# Reading a nanobody interface on a DUF1858 domain

Target, a bacterial DUF1858 domain-containing protein: MTSSGTVVHLQSKAMDRTGITREQLETMRIKDLLDAFPETAAVLYNHFGASCFGCPAVQKERLETGVLVHQADADHFYRDVMEEIQSVRTEKLD

Starting nanobody: QVQLVESGGGLVQPGGRLRLSCAASGFTGRIKLTQWYRQSPGTERELVAAIISENGRTDYGDSVKGRFTISRDNAKTTVYLEMNSLKPEDTATYYCSAINRRGEYWGRGTQVTVSS

Predicted structure:
């Protein structure tokens, strides 16, 4: 929590977005993914559900475990995650 | 500058209703996910509700399912939390959170107190 205002205190950890691979993603913990690539929160929510964000133990799990637990389609899940991390979003803005 | 401003909190009797608002301004880039969290003194922060910007999908914490509803206005700049059938256990500071590619942003919170 920041000490004042609405500005986020949390800083994403720097990781090379252009070099991330599915194999690297499979072994990351959910917490590590969200720290490095906060934009992927929506992808995780869409595939795993919002309840996983309210459970600290779930956030320590690896993505590959999360895919199995939530019965997600692994190929589509990792494609969506990689697209979110690597995309240049220039066509539609809110 | 980026701002998230919560409003609508207050004191209400058990069984009552409140509507919280979270107004977002100054964001560069698309907000991907908006969430409501709450926290009582001495406890960990608890997810209450979330809404995905892209498809409008919502989900809720187990303790509020069926009683609370998260929604967005047509301009997609304000997210609401409608709270029905309020219980003393819902007493907490409620925080709005928005996430985009640049990070996670939080409001200052609004107090909700449910007391007879």
């Amino acid at each position: 929590m920041t000490s004042s205002g609405t500005v986020v205190h949390l800083q994403s950890k720097a990781m090379d977005r252009t070099g991330i691979t599915r194999e690297q993603l499979e072994t990351m913990r959910i917490k590590d993914l969200l720290d490095a690539f906060p934009e992927t929160a929506a992808v995780l929510y869409n595939h795993f559900g919002a309840s996983c964000f309210g459970c600290p133990a779930v956030q320590k799990e690896r993505l590959e475990t999360g895919v199995l637990v939530h019965q997600a389609d692994a190929d589509h899940f990792y494609r969506d995650v990689m697209e979110e991390i690597q995309s240049v979003r220039t066509e539609k803005l809110d | 500058q980026v701002q998230l401003v919560e409003s609508g909190g207050g004191l209400v009797q058990p069984g009552g209703r409140l509507r919280l608002s979270c107004a977002a301004s100054g964001f560069t880039g698309r907000i991907k996910l908006t969430q409501w969290y709450r926290q009582s003194p001495g406890t960990e922060r608890e997810l209450v509700a979330a809404i995905i910007s892209e498809n409008g999908r919502t989900d809720y914490g187990d303790s509020v399912k069926g009683r609370f509803t998260i929604s967005r206005d047509n301009a997609k700049t304000t997210v609401y939390l409608e709270m029905n059938s309020l219980k003393p256990e819902d007493t907490a500071t409620y925080y709005c959170s928005a996430i985009n590619r640049r990070g996670e942003y939080w409001g200052r919170g609004t107090q909700v107190t449910v007391s007879s």

The site spans a helical face around target Pro38, Glu39, Tyr45 and Asn46, a helix bearing target Glu84, and a strand around target His9. Residues not marked as the target's belong to the nanobody, and numbering is sequential along each chain. Every structure and effect on binding here is computed, not measured. Each mutant is compared with the template, the best design so far.

## CDR2 and CDR3 across the helices and strand

Q: Thr58 in CDR2 has no lasting contact with the target. Does Thr58→Pro enhance affinity over the starting design?

A: Yes, predicted affinity is enhanced, and this becomes the template. Pro58 makes no lasting contact either, but Arg101 gains a backbone hydrogen bond to target Ser12. Proline may act indirectly, by restricting the backbone.

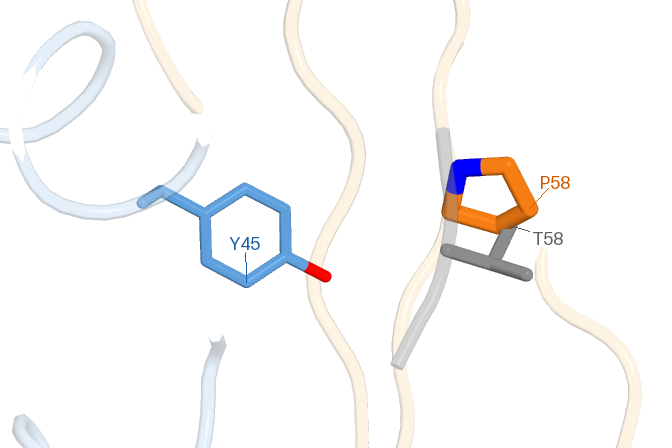
Thr58→Pro near target Tyr45, with the old side chain gray, the new one orange and the target blue. The close-ups each come from a single predicted structure, whose polar contacts are dashed; the text follows the consensus of the predictions, so the two can differ.

Q: In CDR3, Gly103 grazes the target strand, while Tyr105 lies against target Val7 and hydrogen-bonds to target His9. Would you expect Gly103→Arg + Tyr105→Arg to help engagement?

A: No, it is predicted to hinder it. The nanobody sits differently, and neither arginine finds a steady partner. Long, charged side chains may suit this strand poorly.

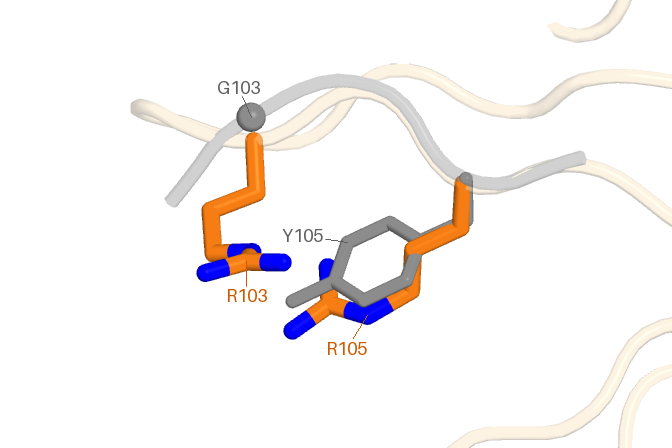
Gly103→Arg + Tyr105→Arg, with the old binder laid onto the new pose.

Q: Arg101 in CDR3 forms salt bridges with target Glu39 and Glu91 but lies near the positive target Arg17. Does Arg101→Glu lose or gain affinity?

A: Neither, by prediction, so the template stays. Glu101 keeps the backbone bond to target Ser12 and rests against target Glu39 and Val88. With both charges nearby, a reversal may simply exchange one attraction and repulsion for another.

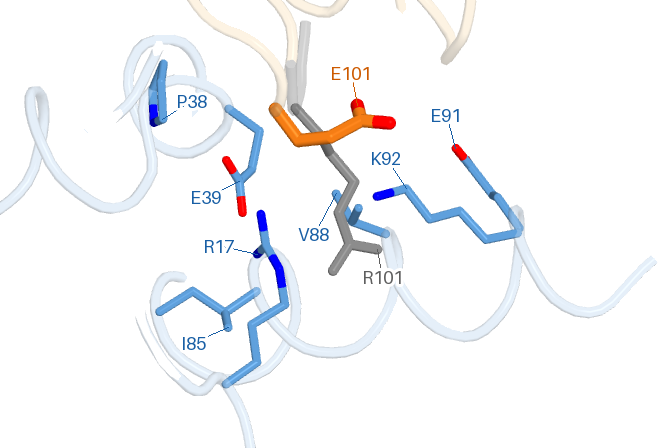
Arg101→Glu among target Arg17, Glu39, Val88 and Glu91.

Q: Pro58 has no steady partner, and Asn100 in CDR3 only brushes target Pro38 and Glu39. Does Pro58→Thr + Asn100→Asp leave binding unchanged?

A: No, predicted binding drops sharply, and no reliable complex emerges. The starting design tolerates Thr58, so suspicion falls on Asp100, perhaps repelled by target Glu39.

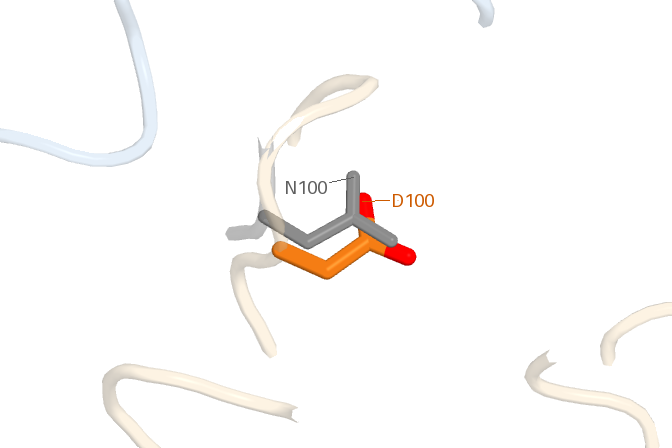
The Asn100→Asp mutation in close-up.

Q: Ile52 in CDR2 nestles against target Tyr45 and Asn46. Can Ile52→Tyr out-bind the template?

A: No, it is predicted to fall far short, with no trustworthy placement. The ring is probably too large for the space against this helix.

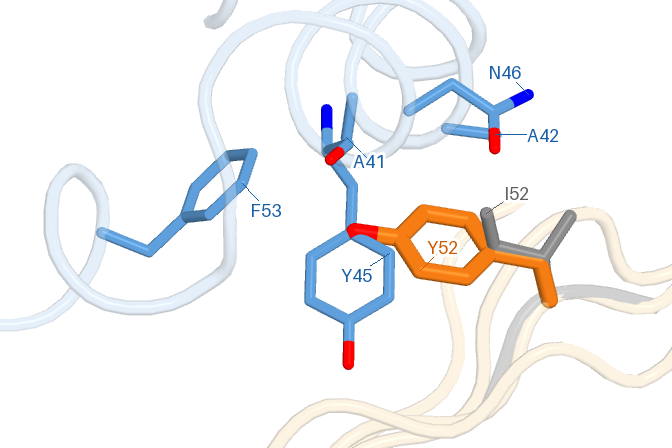
Ile52→Tyr laid onto the template's pose, beside target Ala42, Tyr45 and Asn46.

Q: Ala50 in CDR2 also touches target Tyr45. Is binding diminished by Ala50→Gly?

A: No, modelled binding is enhanced, and Gly50 joins the template. Its backbone hydrogen-bonds to target Tyr45, while Leu33 reaches target Phe53 and Ile99 reaches target Ala41. Removing the methyl group may let the surfaces settle closer.

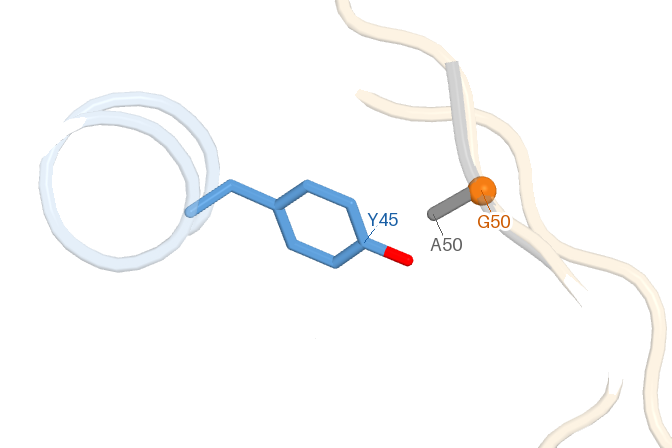
Ala50→Gly beside target Tyr45.

Q: Arg57 in CDR2 hydrogen-bonds to target Asn46, and Tyr105 still meets target Val7 and His9. Does Arg57→Gly + Tyr105→Trp enhance affinity?

A: No, predicted affinity is diminished. Gly57 only skims target Tyr45, Trp105 finds no stable contact, and Val2 loses target Val7. Separate patches suffer, so either mutation could be responsible.

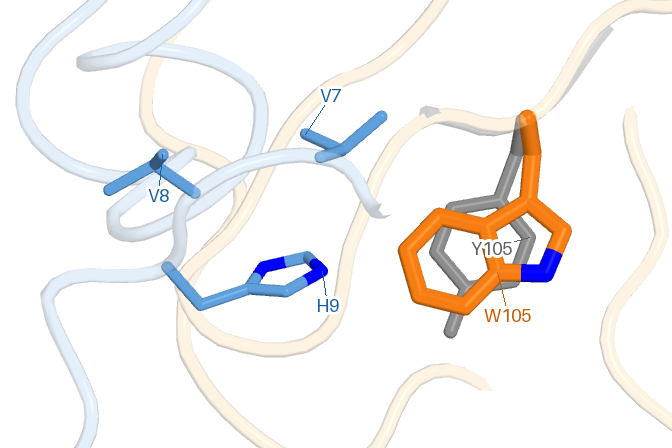
Tyr105→Trp beside target Val7, Val8 and His9.

Q: Ile52 touches target Tyr45 and Asn46, while Arg101 lies against target Arg17 and Glu39. Would you expect Ile52→Val + Arg101→Trp to help?

A: Yes, it is predicted to help, and both enter the template. Val52 fits against target Ala42 and Tyr45, and Trp101 covers target Glu39, Val88 and Lys92. Gln35 and Asn55 take over hydrogen bonds to target Tyr45 and Asn46 from Gly50 and Arg57. Tryptophan plausibly offers broad packing without charge repulsion, though its share cannot be separated from valine's.

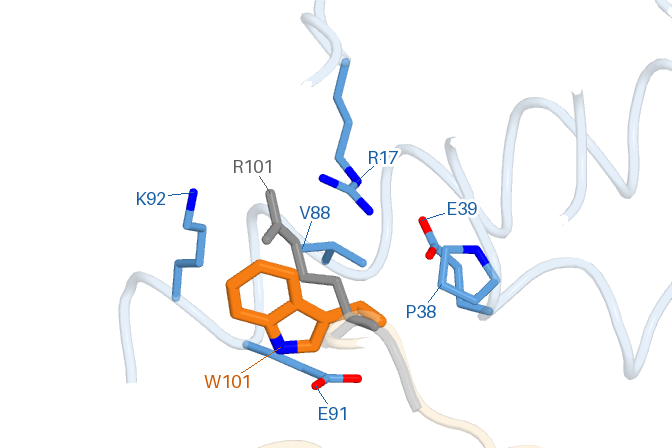
Arg101→Trp among target Arg17, Glu39, Val88 and Lys92.

## The loops facing the target helices

Q: Val52 now sits on target Ala42 and Tyr45. Can you tell me whether Val52→His loses or gains affinity?

A: It loses predicted affinity. His52 keeps those contacts and adds a hydrogen bond to target Asn46, and backbone bonds to target Tyr45 appear nearby. However, Gln35 loses target Tyr45 and Leu47 loses target Phe53. The larger ring seems to disturb neighbouring contacts more than the new bonds repay.

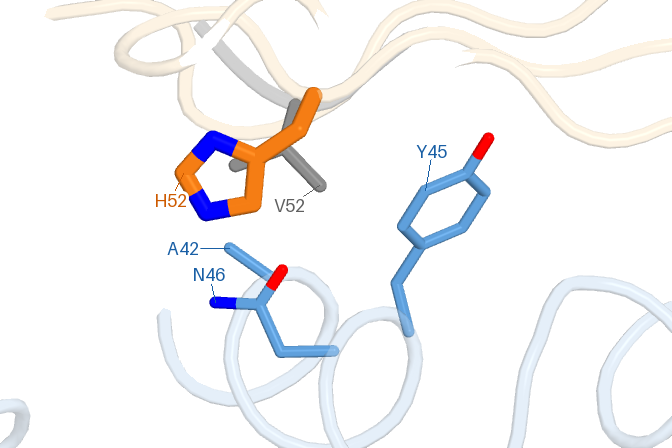
Val52→His beside target Ala42, Tyr45 and Asn46.

Q: Lys32 in CDR1 forms salt bridges with target Glu84 and Glu91, and Gly103 lightly touches the target strand. Does Lys32→Leu + Gly103→Ser leave binding unchanged?

A: No, computed binding falls steeply, without a convincing pose. Leucine cannot form those salt bridges, and serine may crowd the strand, so either or both could matter.

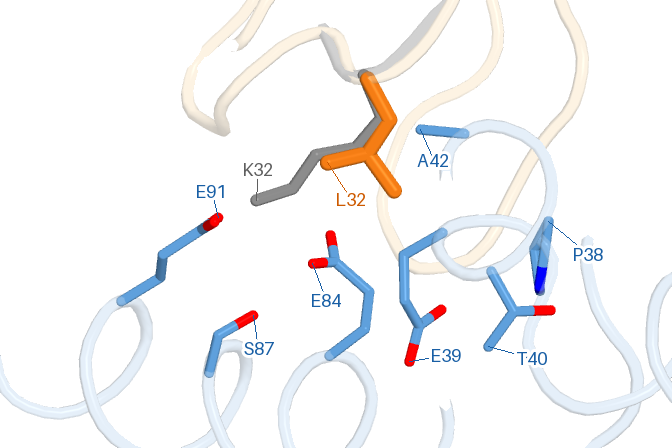
Lys32→Leu laid onto the template's pose, near target Glu39, Glu84 and Glu91.

Q: Trp101 covers target Glu39, Val88 and Lys92, with Gly103 close by at the strand. Can Trp101→Lys + Gly103→Val out-bind the template?

A: No, it falls far short in the prediction and cannot be placed reliably. Position 101 has already accepted charged residues, which hints that branched Val103 is the greater problem, although losing the ring may also cost.

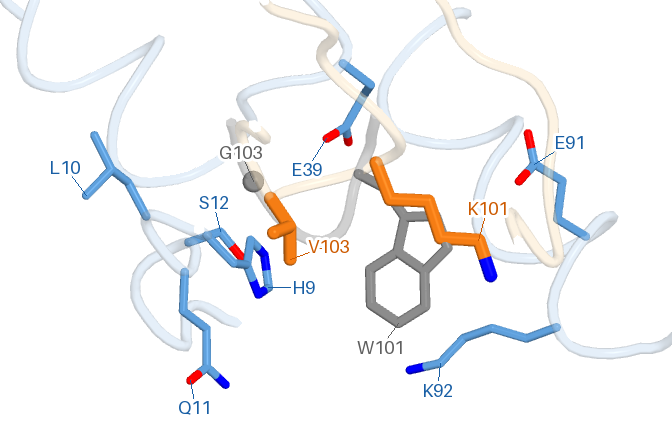
Trp101→Lys + Gly103→Val laid onto the template's pose, near target His9, Ser12, Glu39 and Lys92.

Q: Val52 contacts target Ala42 and Tyr45, and Gly103 skims the strand and target Pro38. Is binding diminished by Val52→Phe + Gly103→Arg?

A: Yes, predicted binding is greatly diminished, and the pose is uncertain. Phenylalanine probably crowds the helix, as suspected for tyrosine, and Arg103 may add to the damage.

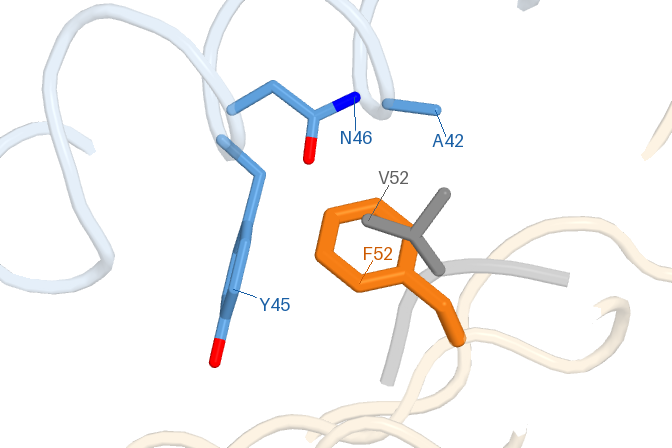
Val52→Phe beside target Ala42, Tyr45 and Asn46.

Q: Asp59 in CDR2 touches target Tyr45 and Ala50, hydrogen-bonding to the latter's backbone. Does Asp59→Ser enhance affinity?

A: No, modelled affinity is diminished. Ser59 retains only target Tyr45, and Asn55 loses its bond to target Asn46. Serine is probably too short to span this patch.

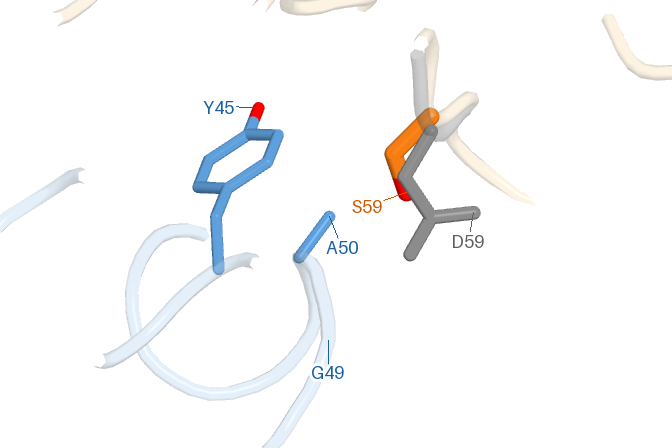
Asp59→Ser beside target Tyr45, Gly49 and Ala50.

## The strand edge and the acidic patch

Q: Tyr105 rests on target Val7 and His9. Would you expect Tyr105→Pro to help engagement?

A: No, it is predicted to hinder it severely, leaving no dependable pose. Proline removes the aromatic ring and probably distorts the backbone running alongside the target strand.

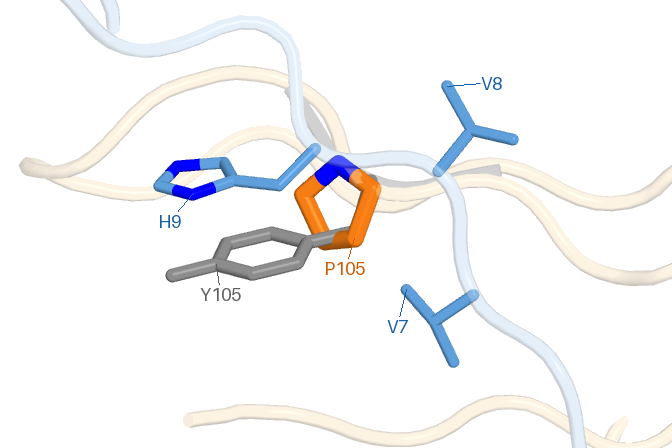
Tyr105→Pro laid onto the template's pose, beside target Val7, Val8 and His9.

Q: Starting from those same contacts, does Tyr105→Phe lose or gain affinity?

A: Neither: predicted affinity is about the same, and the template keeps tyrosine. Phe105 also rests on target Val7 and His9, suggesting that the ring matters more than its hydroxyl.

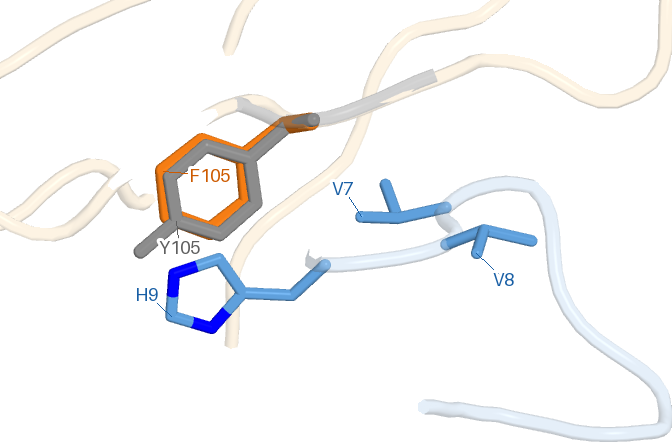
Tyr105→Phe beside target Val7, Val8 and His9.

Q: Lys32 pairs with target Glu84 and Glu91, and Asp59 meets target Tyr45 and Ala50. Does Lys32→Arg + Asp59→Glu leave binding unchanged?

A: No, predicted binding goes up, and both are kept. Arg32 preserves the salt bridges, reaches target Ala42 and hydrogen-bonds to target Ser87. Glu59 gives up its bond to the target backbone but adds contact with target Gly49, and Arg30 gains a salt bridge to target Glu84. Longer reach with unchanged charge may explain the gain, though neither mutation is tested alone.

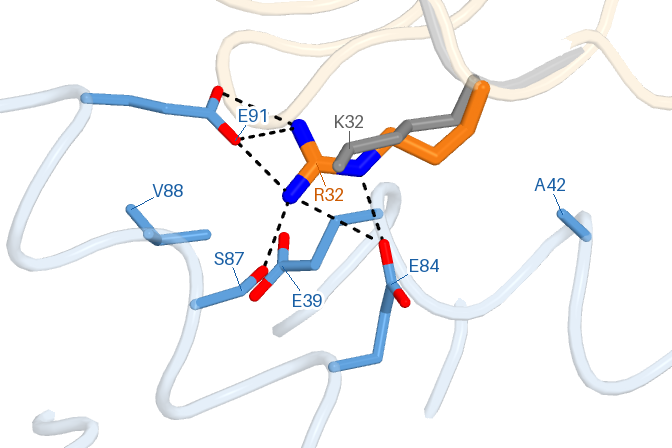
Lys32→Arg among target Glu39, Ala42, Glu84, Ser87 and Glu91.

## The whole interface

The best design carries Lys32→Arg + Ala50→Gly + Ile52→Val + Thr58→Pro + Asp59→Glu + Arg101→Trp. It is predicted to bind far better than the starting nanobody, with a confidently modelled interface.

Final nanobody: QVQLVESGGGLVQPGGRLRLSCAASGFTGRIRLTQWYRQSPGTERELVAGIVSENGRPEYGDSVKGRFTISRDNAKTTVYLEMNSLKPEDTATYYCSAINWRGEYWGRGTQVTVSS

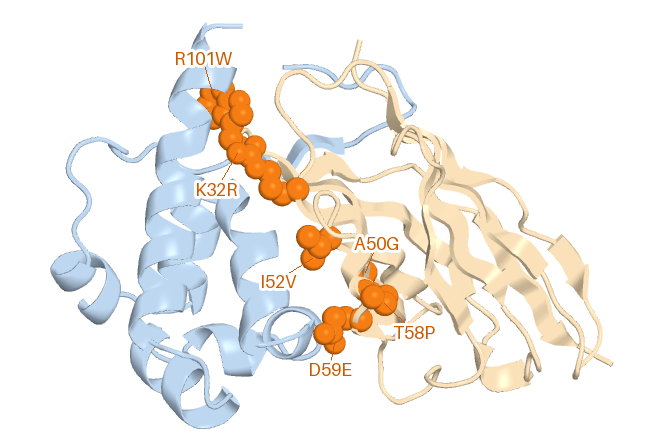
The final complex, with the target pale blue, the nanobody pale orange and the mutated side chains as orange spheres.

Around target Tyr45, the predictions favor compact residues, glycine at nanobody position 50 and a small aliphatic side chain at 52. Nearby they favor proline at 58 and an acidic residue at 59 long enough to reach target Ala50. Target Glu84 and Glu91 are best met by a long, positive side chain at 32. Position 101 tolerates either charge, and the best design places a broad aromatic ring there.

Along the target strand, the predictions favor tyrosine or phenylalanine at 105, flanked by Glu104 and Trp106, whose backbones pair with target Leu10 and Val8. They argue against rings at 52, serine at 59 and proline at 105. Keeping Asn100, Arg57 and Gly103 is also prudent: every mutant that changes one fares worse, although each carries a second mutation.